Side-chain substitutions in a minibinder against Shewanella BamE

The target was the outer membrane protein assembly factor BamE from Shewanella, or possibly one domain of it. The site comprised a strand, nearby helices and several loops rich in aspartate. All structures and binding effects here were computed, not measured, and may be mistaken.

Target sequence: MEGREQAARIGFWGKLQSIALTAVAVMLWFGQWNDTKEAVNSAYESFVAHWTNDIEYKQISHLHVGQTKAYVTSLFGTPHVSKRSSVDTDVYYFYYGHPKYQLTLAIKDERLSGYAIVGLQPDFQAAIPYLNRTLLSDNLASYFLGVDSYFSDANNLEYYAEAHDLGKSVMFYSLILGAVNYGSLGSQDVAVIAQLNAQLDRGVDDIGGALAASRKLEPNYFAVTELAPQVMIEALLTHFEYKTLLKSQ

Starting 93-residue binder: EITVFKTDDGLTVTLSVKKIEPNKIKITLKSKDDKKIKPSPNNTIAIYDSSGRHQMAIFNVTSDREVSAAGRPGTYIVRVKINGKTVKKRVTL

Co-folded model of the target and the binder:
Amino acid sequence: MEGREQAARIGFWGKLQSIALTAVAVMLWFGQWNDTKEAVNSAYESFVAHWTNDIEYKQISHLHVGQTKAYVTSLFGTPHVSKRSSVDTDVYYFYYGHPKYQLTLAIKDERLSGYAIVGLQPDFQAAIPYLNRTLLSDNLASYFLGVDSYFSDANNLEYYAEAHDLGKSVMFYSLILGAVNYGSLGSQDVAVIAQLNAQLDRGVDDIGGALAASRKLEPNYFAVTELAPQVMIEALLTHFEYKTLLKSQ
Amino acid sequence: EITVFKTDDGLTVTLSVKKIEPNKIKITLKSKDDKKIKPSPNNTIAIYDSSGRHQMAIFNVTSDREVSAAGRPGTYIVRVKINGKTVKKRVTL
């Protein structure tokens, strides 16, 4: 599947589209309708995945906290980067790069104890687990009333992330939503994050405006974990680490 | 370690910050007066690394709040701001 996408990207894209459309037309005209319908559906699904993200969303939807390390690595393969947590030394982070998203797995005792997605494109509206909502569909403030909020040093990565404890019916997992800049945030969004950081660093008397502005960001990031939320926040690669280790461009 | 302080509007608050595991800080706020801490984005608990950079913040802090935060080894500053009064405590993980 993935090898065919790479081959289609190497300067034969237009030729492949023309050949594919011609083959479909020929099959339809020769009355092999049932076989042609199956081939067209298969080609359509491959073509749609190139520009609609449905295949990526489906693959991500298979992830659940509590799965075995063996199962999740069967889905995504060998991690591109591995790293041991400094927050919880029994945890290992597995990092996967992709043109449309960046995936992080937190593995503890051969168990998927958390995972995170950073969407890298403006149309990457992956479903947020346990919340009947998607990334990039509204302001952060519309997803939750603010309960807990996290942010990081703007010098290493521009991000805003807030953690929410899910209820007993979801095993008390934490859900983290935020905006993470691996090249996908505009300059205005970055400035909003920087202003909140600066005001918190200075200890200003009234940060309500900066916080409200930050919560108007649309989330491109979620994480789900049974671990402390800070484990998943530590897992965020710095902008430099992401560009150097995972960005294949 | 326990710190008692009075806010600008006369509320007495007890702050406890302690290491509860090699990688965790427990922060406890309690008020002793009939007045309660009202939720506000300006009532915060913030945790900074030794360089003064912000690592994490909790907003809309109210009375009788307990917070646990995990972190990598290092020295942290816990800054609590309640009704205009700022208190800082140092903790090493």

Each variant was built on the working design, the best so far, and compared with it. Substitutions always refer to the binder.

The first variant was Met56Tyr + Ile58Leu + Lys81Trp. Met56 and Ile58 lay lightly against the target strand around Ser149, while Lys81 formed a salt bridge with target Asp205 and hydrogen bonds to the backbone of Gly203 and Val204. Predicted binding declined sharply, and no reliable complex emerged. Tryptophan could not have kept the salt bridge, although the strand substitutions may also have contributed.

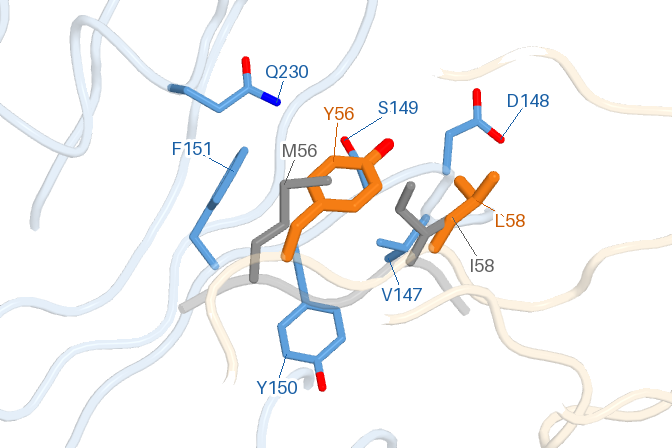
Met56Tyr and Ile58Leu beside target Val147 to Phe151 and Gln230, with old side chains gray, new ones orange and target residues blue. These views use one predicted model apiece and draw its polar contacts as dashes; the discussion ignores those that don't recur across predictions.

In Tyr48Pro + Arg53Met + Pro73Arg, the original tyrosine had packed against target Leu200 and Asp201 and hydrogen-bonded to the Leu200 backbone. Arg53 had grazed target Asn155 and its surroundings, and Pro73 target Ser86. The predicted advantage went heavily to the working design, and the variant's placement was uncertain. Proline lacks a backbone NH and may have disrupted the binder's strand.

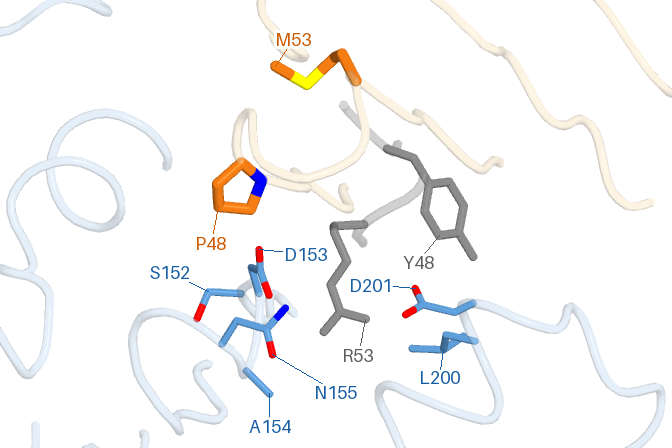
Tyr48Pro and Arg53Met, overlaid on the earlier pose, near target Ser152 to Asn155, Leu200 and Asp201.

Arg72Leu + Arg79Lys replaced an arginine resting on target Ser86 and another brushing target Leu200 to Gly203. The modelled interaction was greatly weakened, with no dependable binding arrangement. Such modest original contacts did not explain so large a loss.

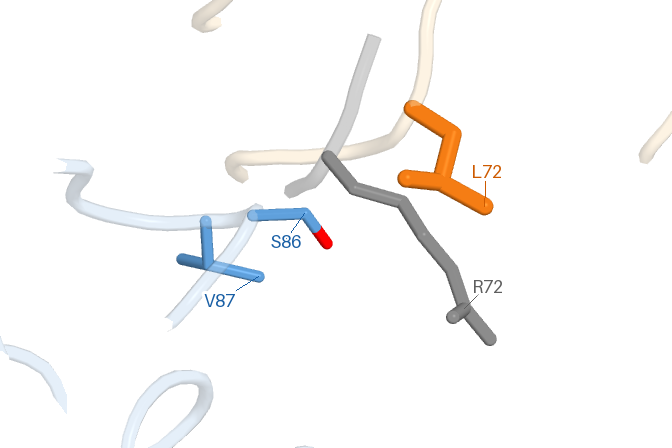
Arg72Leu beside target Ser86 and Val87.

Gln55Asn + Lys81Arg changed a glutamine that skimmed target Phe151 and the lysine paired with target Asp205. The interface was predicted to be far more stable, and this became the working design. Arg81 kept the salt bridge and the hydrogen bond to target Gly203 and also packed against Asp205, while Asn55 only grazed target Ser152. Binder Ala57 now rested on target Phe151, and Ile58 packed on and paired backbones with target Tyr150. Binder Tyr48 and Phe59 stopped packing on target Leu200, and His54 lost its hydrogen bond to target Asp201. Arginine's broad charged group may have suited the acidic loop, and strand pairing probably helped, but neither substitution was tested alone.

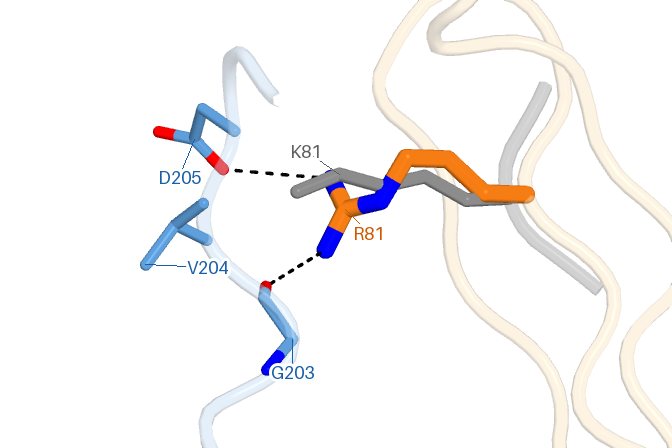
Lys81Arg beside target Gly203, Val204 and Asp205.

Asn55Leu + Met56Ser + Arg81His altered light contacts with target Ser152, Phe151 and Gln230, along with the salt bridge to Asp205. In the prediction, the binder held the target much less tightly. Leu55 paired backbones with target Ser152 and Ser56 packed on Phe151, but the contacts of binder Ala57 with Phe151 and Ile58 with Tyr150 disappeared. His81, shorter and usually neutral, hydrogen-bonded to Asp205 without a salt bridge. These losses plausibly outweighed the gains.

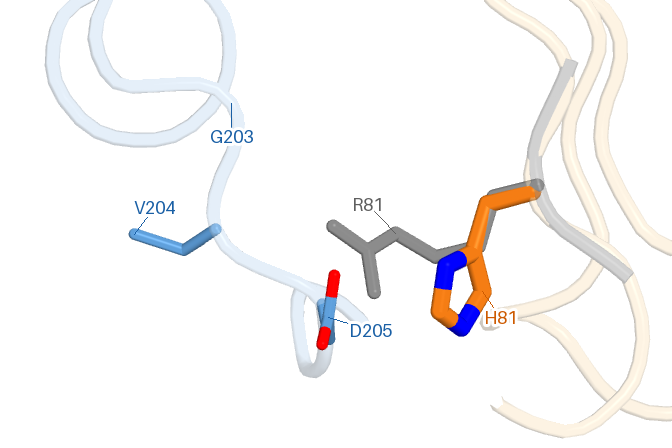
Arg81His beside target Gly203, Val204 and Asp205.

Asn42Tyr + Gly52Tyr + Arg81Leu replaced an asparagine hydrogen-bonded to target Asp206 and the neighboring backbone, a glycine just reaching target Asp201, and the arginine on Asp205. The complex was expected to form far less readily, and its geometry was unresolved. Leucine offered no charge and tyrosine was probably too large to copy asparagine's bonds, so the hold on the acidic loop may have failed.

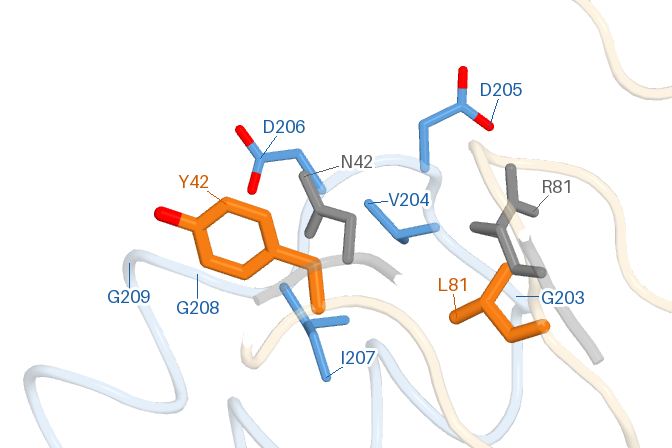
Asn42Tyr and Arg81Leu along target Gly203 to Gly209.

Next came Ile58Val + Ser68Asp. Ile58 paired backbones with target Tyr150 and packed on Tyr150 and Leu200, whereas Ser68 had no consistent partner. Predicted binding was essentially unchanged, so the working design stayed. Val58 reproduced isoleucine's contacts, as might be expected of another beta-branched, strand-favoring residue. Asp68 grazed target Gln230, and binder Ala70 lost its backbone hydrogen bond to that residue.

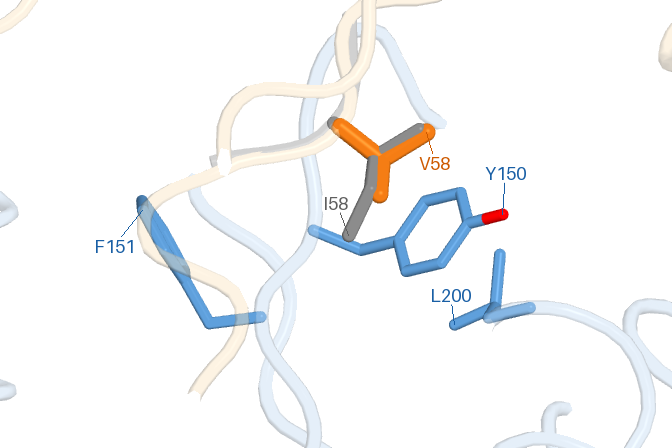
Ile58Val beside target Tyr150, Phe151 and Leu200.

Asn55Asp + Phe59Glu + Asn60Tyr changed the residue near target Ser152, a phenylalanine packed on target Ser149, and an asparagine hydrogen-bonded to the backbone of target Val147 and Asp148. The computed comparison strongly favored the working design, and the variant had no credible placement. Added negative charge may have been repelled by the target's aspartates, and tyrosine may have crowded the end of the strand.

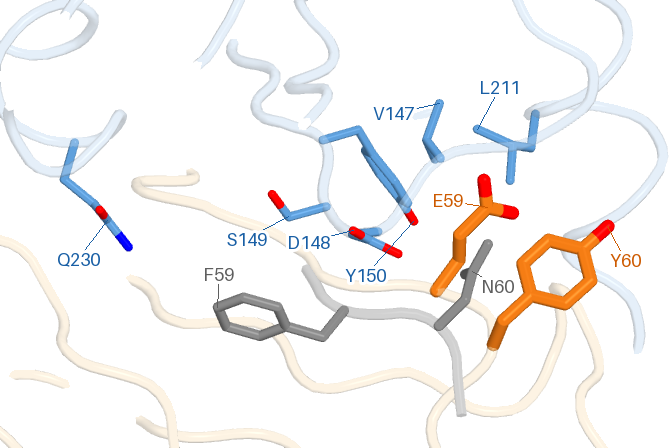
Phe59Glu and Asn60Tyr near target Val147 to Tyr150, Leu211 and Gln230.

Before Gly52Asp + Asn55Lys + Ala70Ile, the first two positions had only skimmed target Asp201 and Ser152, and Ala70's backbone had hydrogen-bonded to target Gln230. The predicted interaction was much weakened. Yet Lys55 formed salt bridges with target Asp153 and Asp201 and a hydrogen bond with Asn197, and Ile70 packed on target Val87 and Ala228. Asp52 found no steady partner. The contacts did not account for the decline, though replacing glycine might have strained the binder's loop.

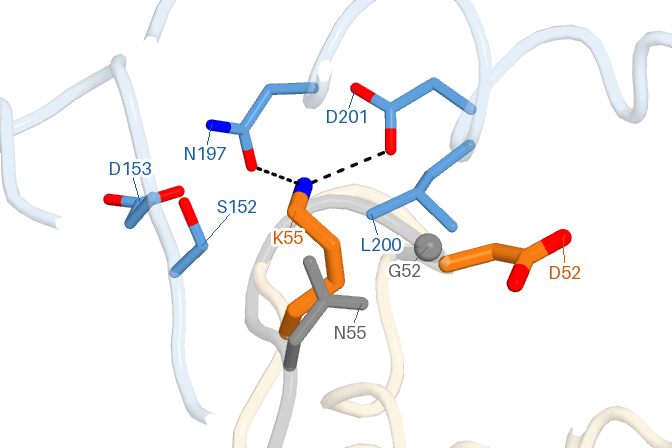
Asn55Lys and Gly52Asp near target Ser152, Asp153, Asn197, Leu200 and Asp201.

Ala57Gln + Pro73Ser replaced the alanine on target Phe151 and the proline at the edge of target Ser86. The modelled interface was far less stable, and the binder could not be placed with confidence. Glutamine may have been too large for the space against Phe151, or the loop may have needed proline's rigidity.

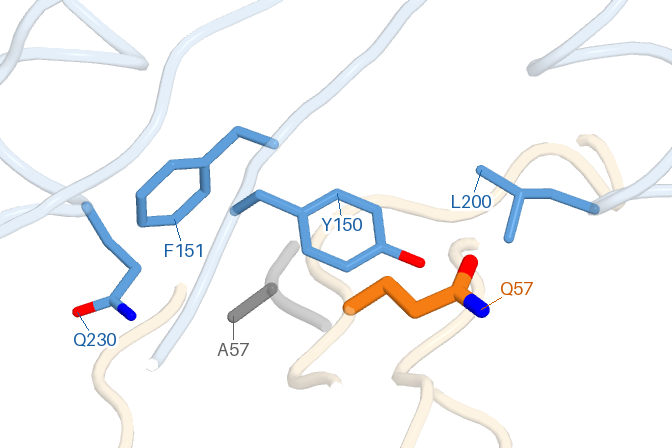
Ala57Gln, overlaid on the earlier pose, near target Tyr150, Phe151, Leu200 and Gln230.

Ala57Asp + Ile58Arg + Pro73Asp put charges at those same positions and at the isoleucine lying on target Tyr150 and Leu200. The binder was predicted to bind much less tightly, with no trustworthy pose. Burying charges against these largely nonpolar side chains would probably have been costly.

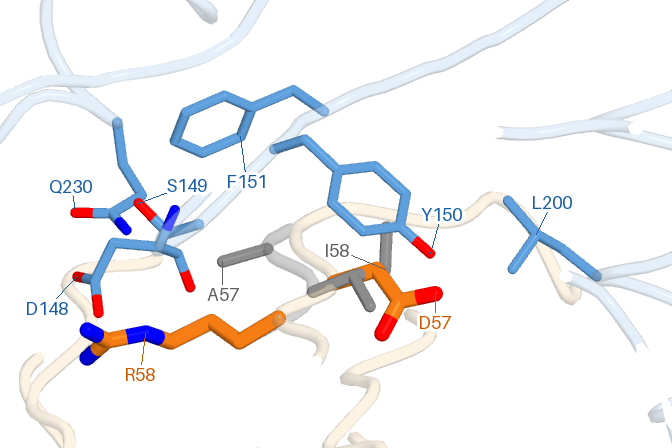
Ala57Asp and Ile58Arg, overlaid on the earlier pose, near target Asp148 to Phe151, Leu200 and Gln230.

Asn60Asp + Pro73His changed the asparagine bonded to the backbone of target Val147 and Asp148, and the proline near Ser86. The complex was expected to form much less readily, and its arrangement was uncertain. Aspartate lacks asparagine's side-chain hydrogen-bond donor and may have repelled Asp148, but losing the proline was again a possible cause.

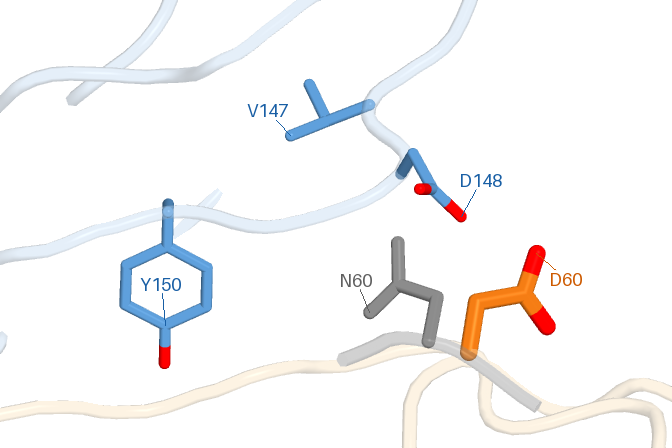
Asn60Asp beside target Val147, Asp148 and Tyr150.

Ala57Arg + Phe59Met + Arg81Ile replaced the residues on target Phe151, Ser149 and Asp205, respectively. The result was a steep decline in predicted binding, without a well-defined complex. Crowding at position 57 or loss of the positive charge at 81 could each have been responsible.

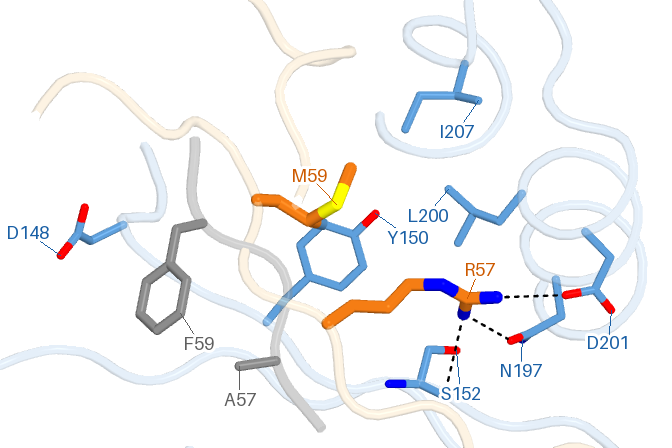
Ala57Arg and Phe59Met near target Asp148, Tyr150, Ser152, Asn197, Leu200, Asp201 and Ile207.

Ala46Ile + Ile58Val + Ala70Val changed an alanine with no regular target contact, the isoleucine on target Tyr150 and Leu200, and the alanine bonded to target Gln230. The predicted advantage went to the variant, which became the working design. Ile46 just reached Leu200, Val58 kept its predecessor's contacts, and Val70 packed on target Val87, Ala228 and Gln230. Binder Met56 now paired backbones with target Ser152 and packed on Leu200 and Asp201, while Asn60 lost its bond to target Val147. Since Ile58Val had earlier been part of a tie, the alanine substitutions were the likelier source of the gain, perhaps through fuller packing and longer strand pairing, but neither was isolated.

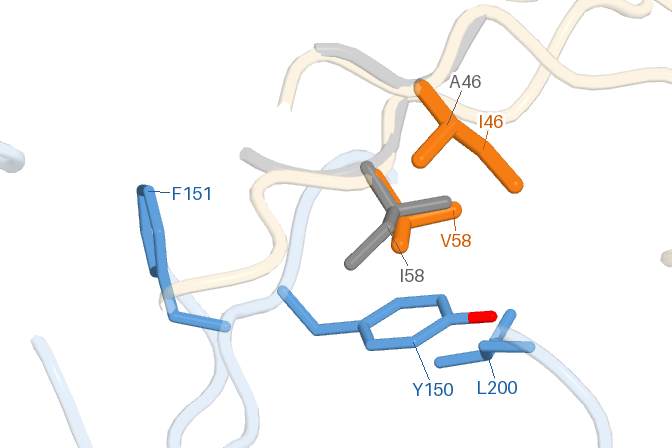
Ile58Val and Ala46Ile near target Tyr150, Phe151 and Leu200.

The best design overall thus carried Ala46Ile + Gln55Asn + Ile58Val + Ala70Val + Lys81Arg. It was predicted to bind far better than the start, with a confidently modelled interface.

Final sequence: EITVFKTDDGLTVTLSVKKIEPNKIKITLKSKDDKKIKPSPNNTIIIYDSSGRHNMAVFNVTSDREVSAVGRPGTYIVRVRINGKTVKKRVTL

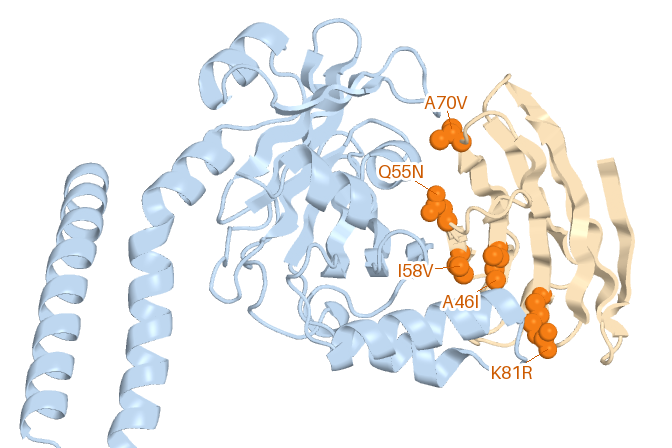
The final complex, with the target pale blue, the binder pale orange and side chains that differ from the start as orange spheres.

The predictions favored a binder strand running along the target's, with the backbones of Met56, Val58 and Asn60 bonded to target Ser152, Tyr150 and Asp148. Along it they favored a small residue at 57 against target Phe151, valine or isoleucine at 58 against target Tyr150 and Leu200, and phenylalanine at 59 on target Ser149. On either side, the best design used Arg81 on target Asp205, Asn42 on target Asp206, and the compact nonpolar Val70 among target Val87, Ala228 and Gln230.

The predictions argued against large or charged residues at 57, charge at 58, acidic residues at 59 or 60, proline at 48 and an uncharged residue at 81. Every variant that replaced Pro73 or Gly52 also fared poorly. Because substitutions always came in groups, these are cautions about combinations more than firm rules for single positions.